Nanobody side chains at a helical site on VapC

A charged glutamate sits among leucines and alanines in the largely helical site on our target, the bacterial ribonuclease VapC. All structures and binding outcomes here are computed, not measured.

Target: MILLDTSLLIDCLTGPKRSAPAVRRAIEQGERIVLCTLVLYEWLRGPRTPAELLAQEALFPRNSALDFGPEEAATAARLYRAVPRSRGRELDLAIAATAISMDARLWTLNQEDFRDVPELHLESPH

Starting nanobody: EVQLLESGGGEVQPGGSLRLSCAASGFTFSRAGMSWYRQAPGKQREWVSVISTGGITWYAESVKGRFTISRDNAKNTLYLQMSSLRAEDTAVYYCTSQHFYPGSSFDYTEYWGQGTLVTVKP

Folding the sequences together gives this model.
């Protein structure tokens, strides 16, 4: 299972779509690729076109998005205490906690934002 | 061949209501995203509302709370219910379909209807 963070989702579906070939290859190889509700929130609050909204729902439907529940909240709290400079990183740590809880590999373009998070399976598609 | 035929446009008083319809043919309607755009004279075309294959809806801020998009997959028809109409809603309204084809870049094919005129009179 691969969880896309917001940076990867944007780079997959908007502009030059530089991450689209890597995501397509993973789908063709039988990988399950999902969003979490926090990534969906960041996606939807941004300046999306109708075409981009439709693409996100076709590829990564909201009904398949991973929830942020009590287990994820407990994990995020542990991560918050374990990493330096955790203030201002609350959303990234909650995304990481969701990946850990679901035993998912996190795909991101912002490796540095997650590199110090324990237990996280961190990858770049490039 | 993809065809989109808009109807239901006309003249209406401010505060009035209209229901636009778009009859679709030449594709599997339930597998296409659908949207309404509009273009007022001398202005750029702008999106009004979007509905996904799963029935999820989005609205431009200028029409939120006044317009309702819906689709009937059994009748291959897209709808726009417009209420509380204002002079600034005067435009040609276009039905569009967006067909997702997962190539290496996740591209779309987009089709457009001919439009239906809505005039909100003073």
């Amino acid at each position: 299972m691969i969880l896309l963070d917001t940076s990867l989702l944007i780079d997959c579906l908007t502009g030059p779509k530089r991450s689209a070939p890597a995501v397509r290859r993973a789908i063709e190889q039988g990988e399950r690729i999902v969003l979490c509700t926090l990534v969906l929130y960041e996606w939807l609050r941004g300046p999306r076109t109708p075409a981009e909204l439709l693409a996100q729902e076709a590829l990564f439907p909201r009904n398949s998005a991973l929830d942020f529940g009590p287990e994820e909240a407990a994990t995020a709290a542990r991560l918050y205490r374990a990493v330096p400079r955790s203030r201002g990183r609350e959303l990234d740590l909650a995304i990481a906690a969701t990946a850990i809880s679901m035993d998912a590999r996190l795909w991101t373009l912002n490796q540095e934002d997650f590199r110090d998070v324990p237990e996280l399976h961190l990858e770049s598609p490039h | 061949e993809v065809q989109l035929l808009e109807s239901g446009g006309g003249e209406v008083q401010p505060g009035g209501s209209l229901r636009l319809s778009c009859a679709a043919s030449g594709f599997t309607f339930s597998r296409a995203g659908m949207s309404w755009y509009r273009q007022a004279p001398g202005k750029q075309r702008e999106w009004v509302s979007v509905i996904s294959t799963g029935g999820i809806t989005w609205y431009a801020e200028s029409v939120k709370g006044r317009f309702t998009i819906s689709r009937d997959n059994a009748k291959n028809t897209l709808y726009l219910q417009m209420s509380s109409l204002r002079a600034e809603d005067t435009a040609v309204y276009y039905c569009t379909s967006q067909h997702f084809y997962p190539g290496s870049s996740f591209d779309y094919t987009e089709y457009w209807g001919q439009g239906t005129l809505v005039t909100v009179k003073p």

Each chain is numbered sequentially, without an antibody numbering scheme. Every step edits the template, the best binder so far.

Step 1. Does V50Y/Q98G/S104I make association with the target less stable? V50 in CDR2 packs against target P50 and L54. In CDR3, Q98 meets target A51 and L54, while S104 grazes target A20, P21 and R24. Result: Yes, predicted association becomes far less stable. No reliable pose emerges. Tyrosine may crowd the interface and glycine may leave a gap, but neither is tested alone.

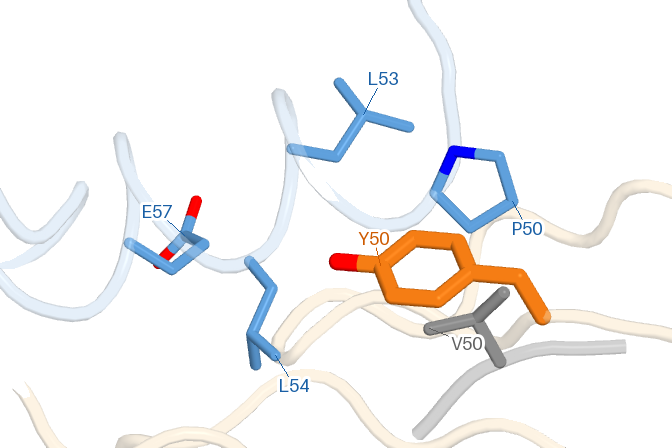
V50Y, with the old side chain gray, the new one orange, and target P50, L53, L54 and E57 blue. Dashes in these pictures mark polar contacts in a single prediction; the text goes by what most predictions agree on, which may be fewer bonds.

Step 2. True or false: would F106I boost affinity? F106 in CDR3 nestles among target C12, A20, V23, R24 and L59. Result: False; predicted affinity goes down. The binder's placement becomes uncertain, perhaps because isoleucine cannot fill this mostly nonpolar patch as a broad ring does.

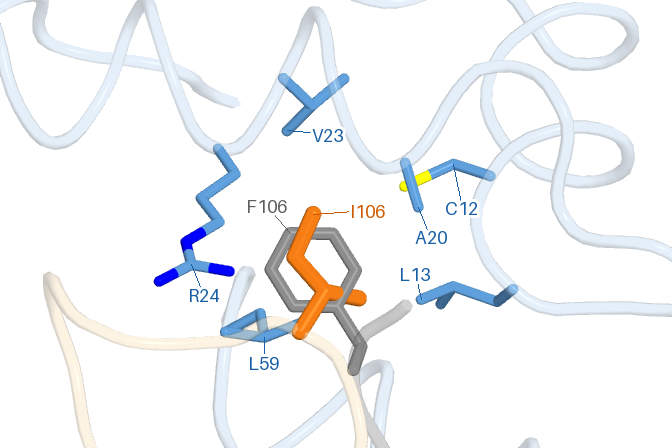
F106I beside target C12, L13, A20, V23, R24 and L59.

Step 3. Would Y108T give a better binder? Y108 in CDR3 rests on target A51. Result: No, an equivalent binder is predicted, so the template stays. T108 makes no lasting contact, and binder S52 replaces I56 against target E57. The tyrosine apparently contributes little.

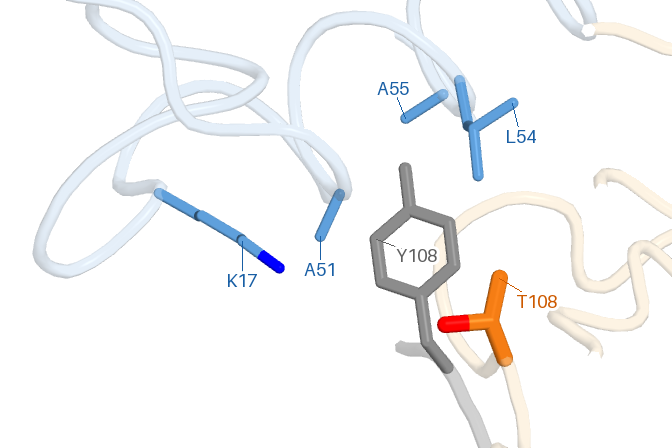
Y108T near target K17, A51, L54 and A55.

Step 4. Does I56H/W58V/Q98Y make association less stable? In CDR2, I56 touches target E57 and R62, and W58 touches target L53 and E57. Q98 meets target A51 and L54. Result: Yes, modelled association becomes less stable. There is no dependable pose to inspect, and losing the ring at binder position 58 is only one possible cause.

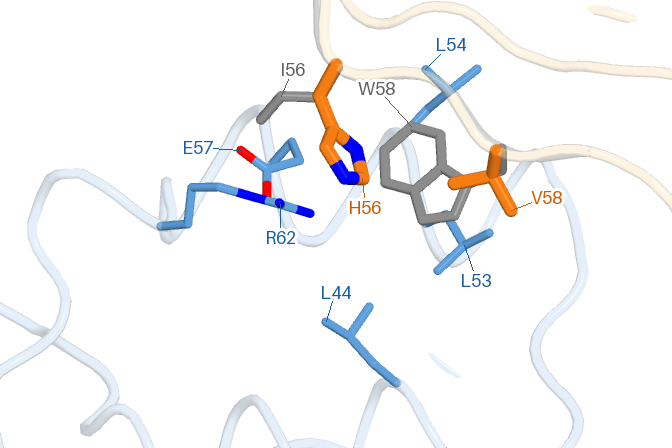
I56H/W58V laid onto the template's pose, near target L53, E57 and R62.

Step 5. True or false: would S52L/I56L/S104Y boost affinity? S52 in CDR2 brushes target L54, I56 meets target E57 and R62, and S104 skims target A20, P21 and R24. Result: False; predicted affinity falls sharply. The binder cannot be placed with confidence. Added bulk at either serine might obstruct the fit.

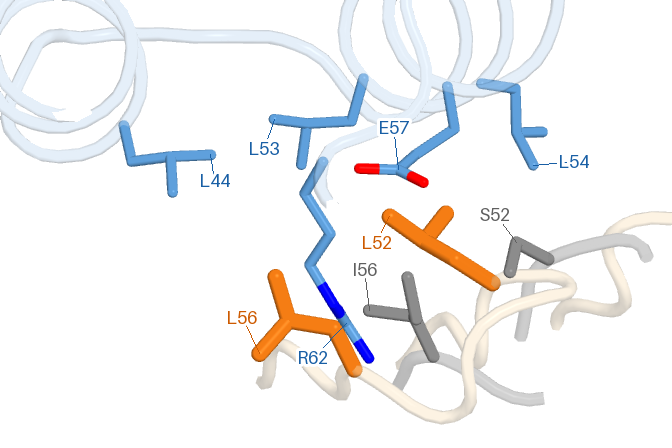
S52L/I56L near target L53, L54, E57 and R62.

Step 6. Would I56V/W58Y/S105A give a better binder? I56 and W58 share target E57 and reach target R62 and L53, respectively. S105 in CDR3 grazes target K17 and A20. Result: Yes, a better binder is predicted, and it becomes the template. V56 keeps the same partners. Y58 packs against target L44, L53 and R62 and hydrogen-bonds to E57 and R62, while A105 meets target L59. Elsewhere, binder S52 reaches target E57, and binder Q98 hydrogen-bonds to the backbone of target A51. Both polar and nonpolar gains may help, but no single edit earns the credit.

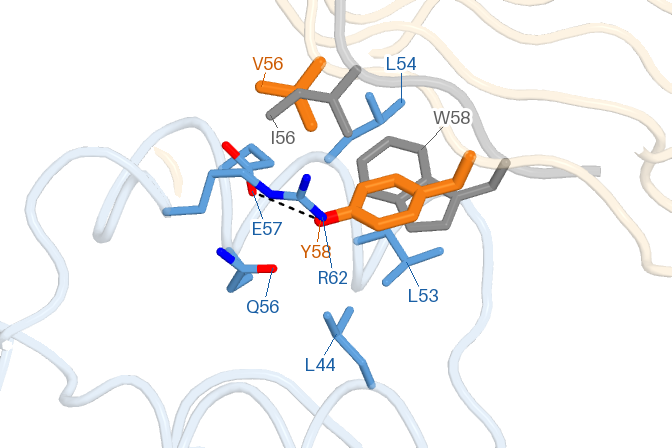
I56V/W58Y beside target L44, L53, E57 and R62.

Step 7. Does V56T/S104D/T109I make association less stable? V56 lies against target E57 and R62, S104 just reaches target R24, and T109 in CDR3 has no consistent partner. Result: No, predicted association becomes more stable, and all three edits join the template. T56 adds a hydrogen bond to target E57, D104 forms a salt bridge with target R24, and I109 remains unengaged. Binder Y58 gains packing against target E57 but loses its hydrogen bond to R62. The new polar pairings are a plausible but unproven explanation.

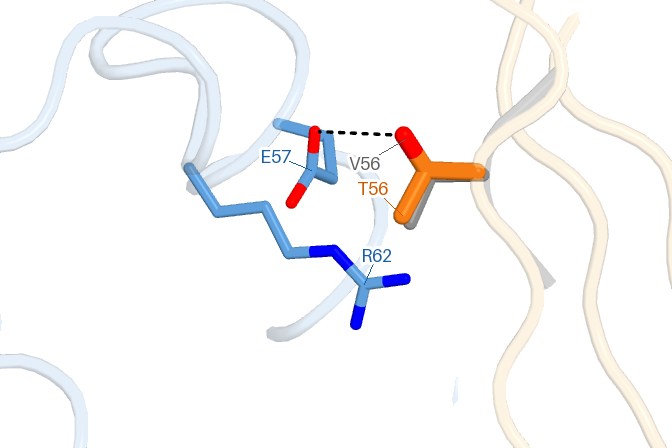
V56T beside target E57 and R62.

Step 8. True or false: would Y58W boost affinity? Y58 touches target L44, L53 and E57, hydrogen-bonding to the last. Result: False; computed affinity drops steeply. W58 retains target L53 and E57 but loses L44 and the hydrogen bond. Binder Y37, V50 and T56 also lose packing, suggesting that this particular template accommodates the larger ring poorly.

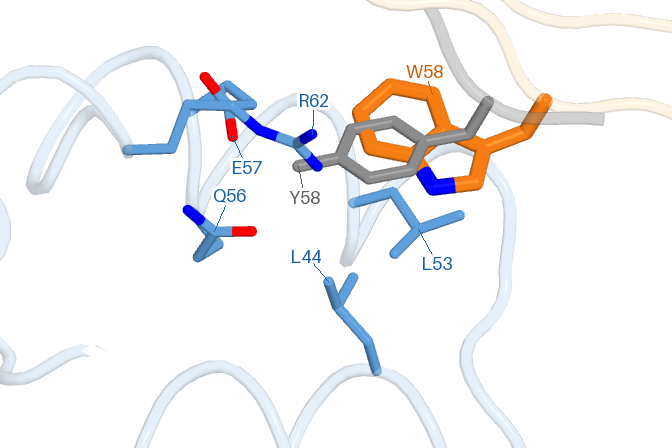
Y58W beside target L44, L53, Q56, E57 and R62.

Step 9. Would I109T give a better binder? I109 makes no persistent target contact. Result: No, the prediction is an equivalent binder, and I109 stays. Threonine finds no partner either, so this position probably does not explain the gain in step 7.

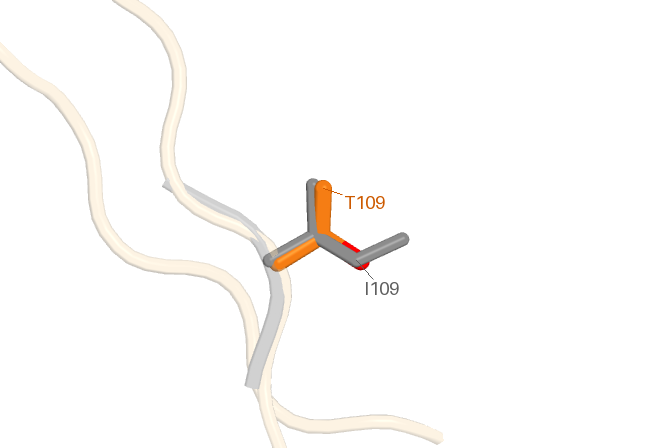
I109T, with no target residue close enough to draw.

Step 10. Does Y58K make association less stable? Y58 lies against target L44 and L53 and hydrogen-bonds to E57. Result: Yes, modelled association becomes much less stable. No trustworthy pose is found. Lysine could in principle pair with the glutamate, but its flexible, charged chain is probably a poor substitute for a ring against the leucines.

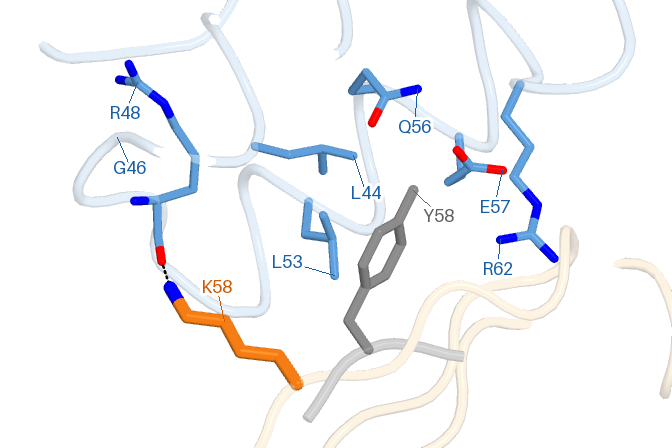
Y58K near target L44, R48, L53, E57 and R62.

Step 11. True or false: would S35Y/S52G/A105K boost affinity? S35 in CDR1 brushes target P50, S52 meets target E57, and A105 touches target L59. Result: False; predicted affinity goes far down. The pose is unresolved. Bulk beside the proline or charge beside the leucine could be responsible, though the effects cannot be separated.

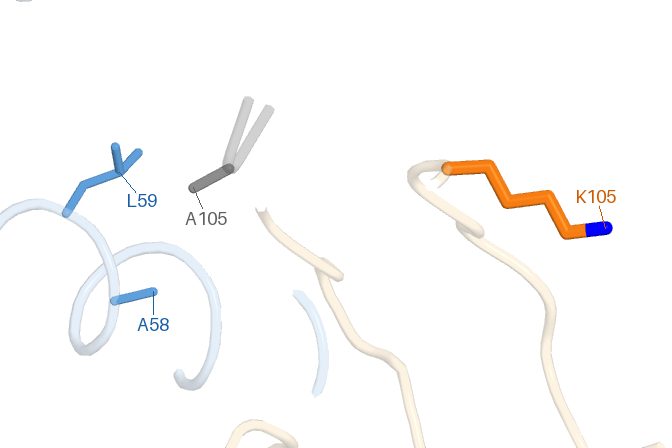
A105K laid onto the template's pose, near target A58 and L59.

Step 12. Would D104N give a better binder? D104 forms the salt bridge with target R24. Result: No, an equivalent binder is expected, and D104 stays. N104 only grazes the arginine, and binder F100 loses contact with target A58. The salt bridge seems dispensable, perhaps because water competes for both charges.

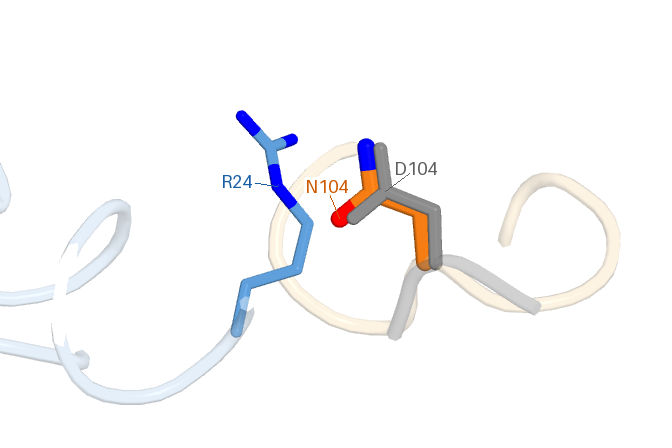
D104N beside target R24.

Step 13. Does Y58F make association less stable? Y58 packs against target L44, L53 and E57 and hydrogen-bonds to that glutamate. Result: Yes, predicted association becomes less stable. F58 keeps the packing without the bond, and binder V50 loses target L53. Since only the hydroxyl is removed, its hydrogen bonding probably helps here.

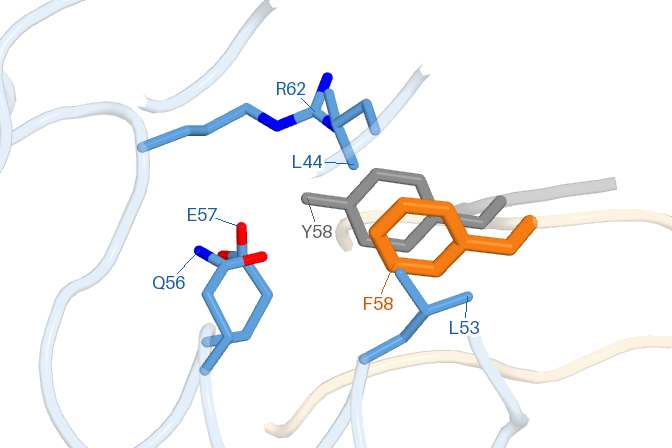
Y58F beside target L44, L53, Q56, E57 and R62.

Step 14. True or false: would Q98I boost affinity? Q98 sits against target A51 and L54. Result: True, predicted affinity goes up, and I98 enters the template. It keeps both partners and adds target P50. Framework residue W47 gains a hydrogen bond to the backbone of target R48, while binder S52 and F100 lose target E57 and A58, respectively. Isoleucine likely suits this nonpolar patch better than a polar amide does.

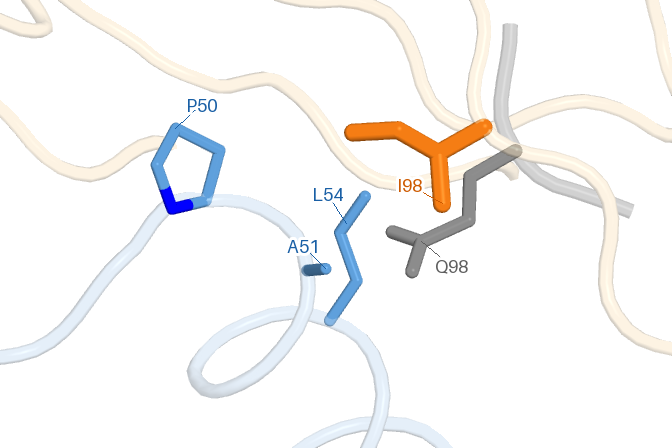
Q98I beside target P50, A51 and L54.

Step 15. Would Y58W give a better binder with I98 present? Y58 now touches target L44, L53, E57 and R62 and hydrogen-bonds to Q56 and E57. Result: No, an equivalent binder is predicted, so Y58 stays. W58 packs against target L53, L54 and E57 without those bonds, and binder V50 loses target L53. The contrast with step 8 suggests that I98 makes the interface more tolerant, although the contacts do not fully explain how.

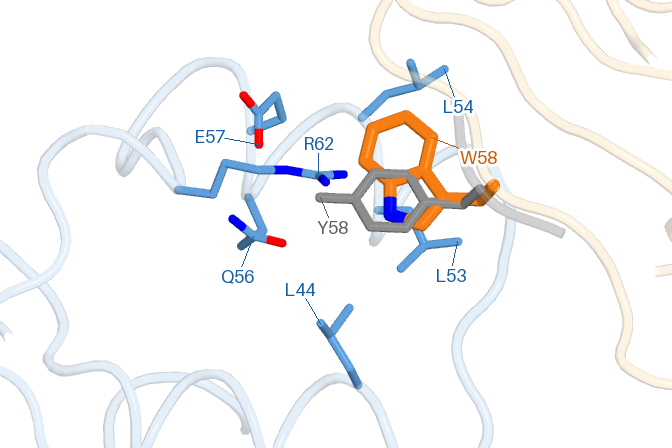
Y58W beside target L44, L53, L54, Q56, E57 and R62.

Step 16. Does T56V make association less stable? T56 rests on target E57 and R62, with no hydrogen bond in this template. Result: No, computed stability is about the same, and T56 stays. Valine keeps both contacts, so shape seems to matter more here than the hydroxyl.

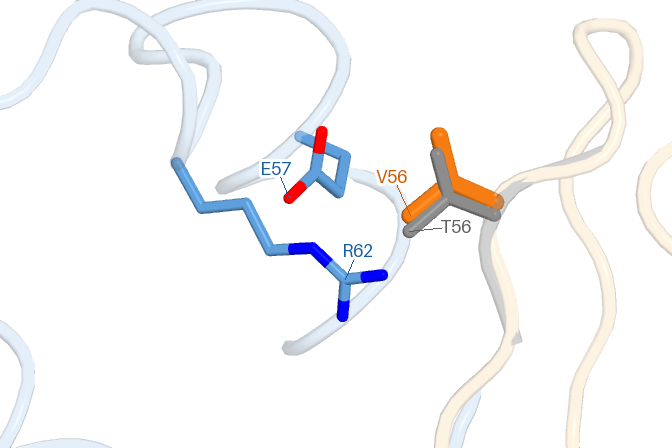
T56V beside target E57 and R62.

Step 17. True or false: would V50M/F100E/F106Q boost affinity? V50 touches target P50, L53 and L54, and F100 in CDR3 covers target L54 and A55. F106 sits among target C12, L13, A20, V23, R24 and L59. Result: False; predicted affinity is far lower. No convincing pose remains. Swapping two rings for polar side chains plausibly removes nonpolar packing, though methionine may also contribute.

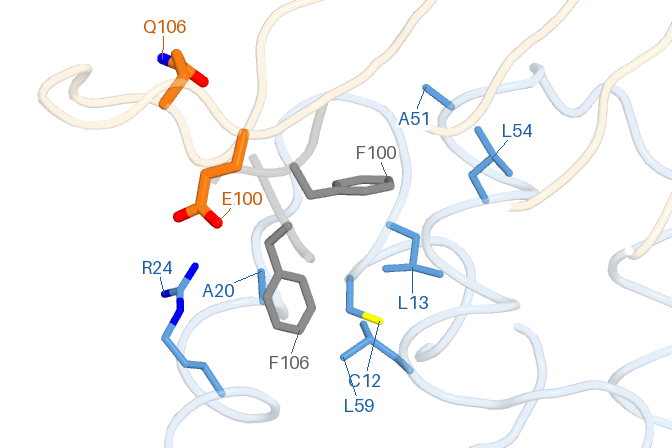
F100E/F106Q laid onto the template's pose, near target C12, L13, A20, R24, L54 and L59.

The best design is the template from step 14. It carries I56T/W58Y/Q98I/S104D/S105A/T109I, has a confidently modelled interface, and is predicted to bind far better than the starting nanobody.

Final nanobody: EVQLLESGGGEVQPGGSLRLSCAASGFTFSRAGMSWYRQAPGKQREWVSVISTGGTTYYAESVKGRFTISRDNAKNTLYLQMSSLRAEDTAVYYCTSIHFYPGDAFDYIEYWGQGTLVTVKP

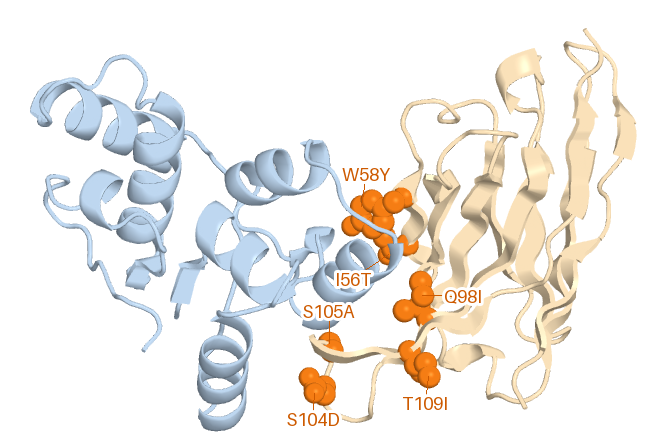
The final complex, with the target pale blue, the binder pale orange and side chains that differ from the start as orange spheres.

The predictions favor nonpolar cover over two target patches. Binder Y37, W47, V50, I98 and F100 gather around target P50 through A55, with isoleucine preferred to glutamine at 98. Binder F106 covers the patch around target C12, V23 and L59, where its ring outperforms isoleucine. At binder position 58, tyrosine is the most dependable choice, combining leucine packing with a hydrogen bond to target E57. Tryptophan matches it only in the template carrying I98.

There is more freedom at binder positions 56 (threonine or valine), 104 (aspartate or asparagine), 108 and 109. The predictions disfavor lysine or phenylalanine at 58. Less directly, the combined edits warn against bulky replacements at binder positions 35, 50, 52 and 105, and against polar replacements for F100 and F106.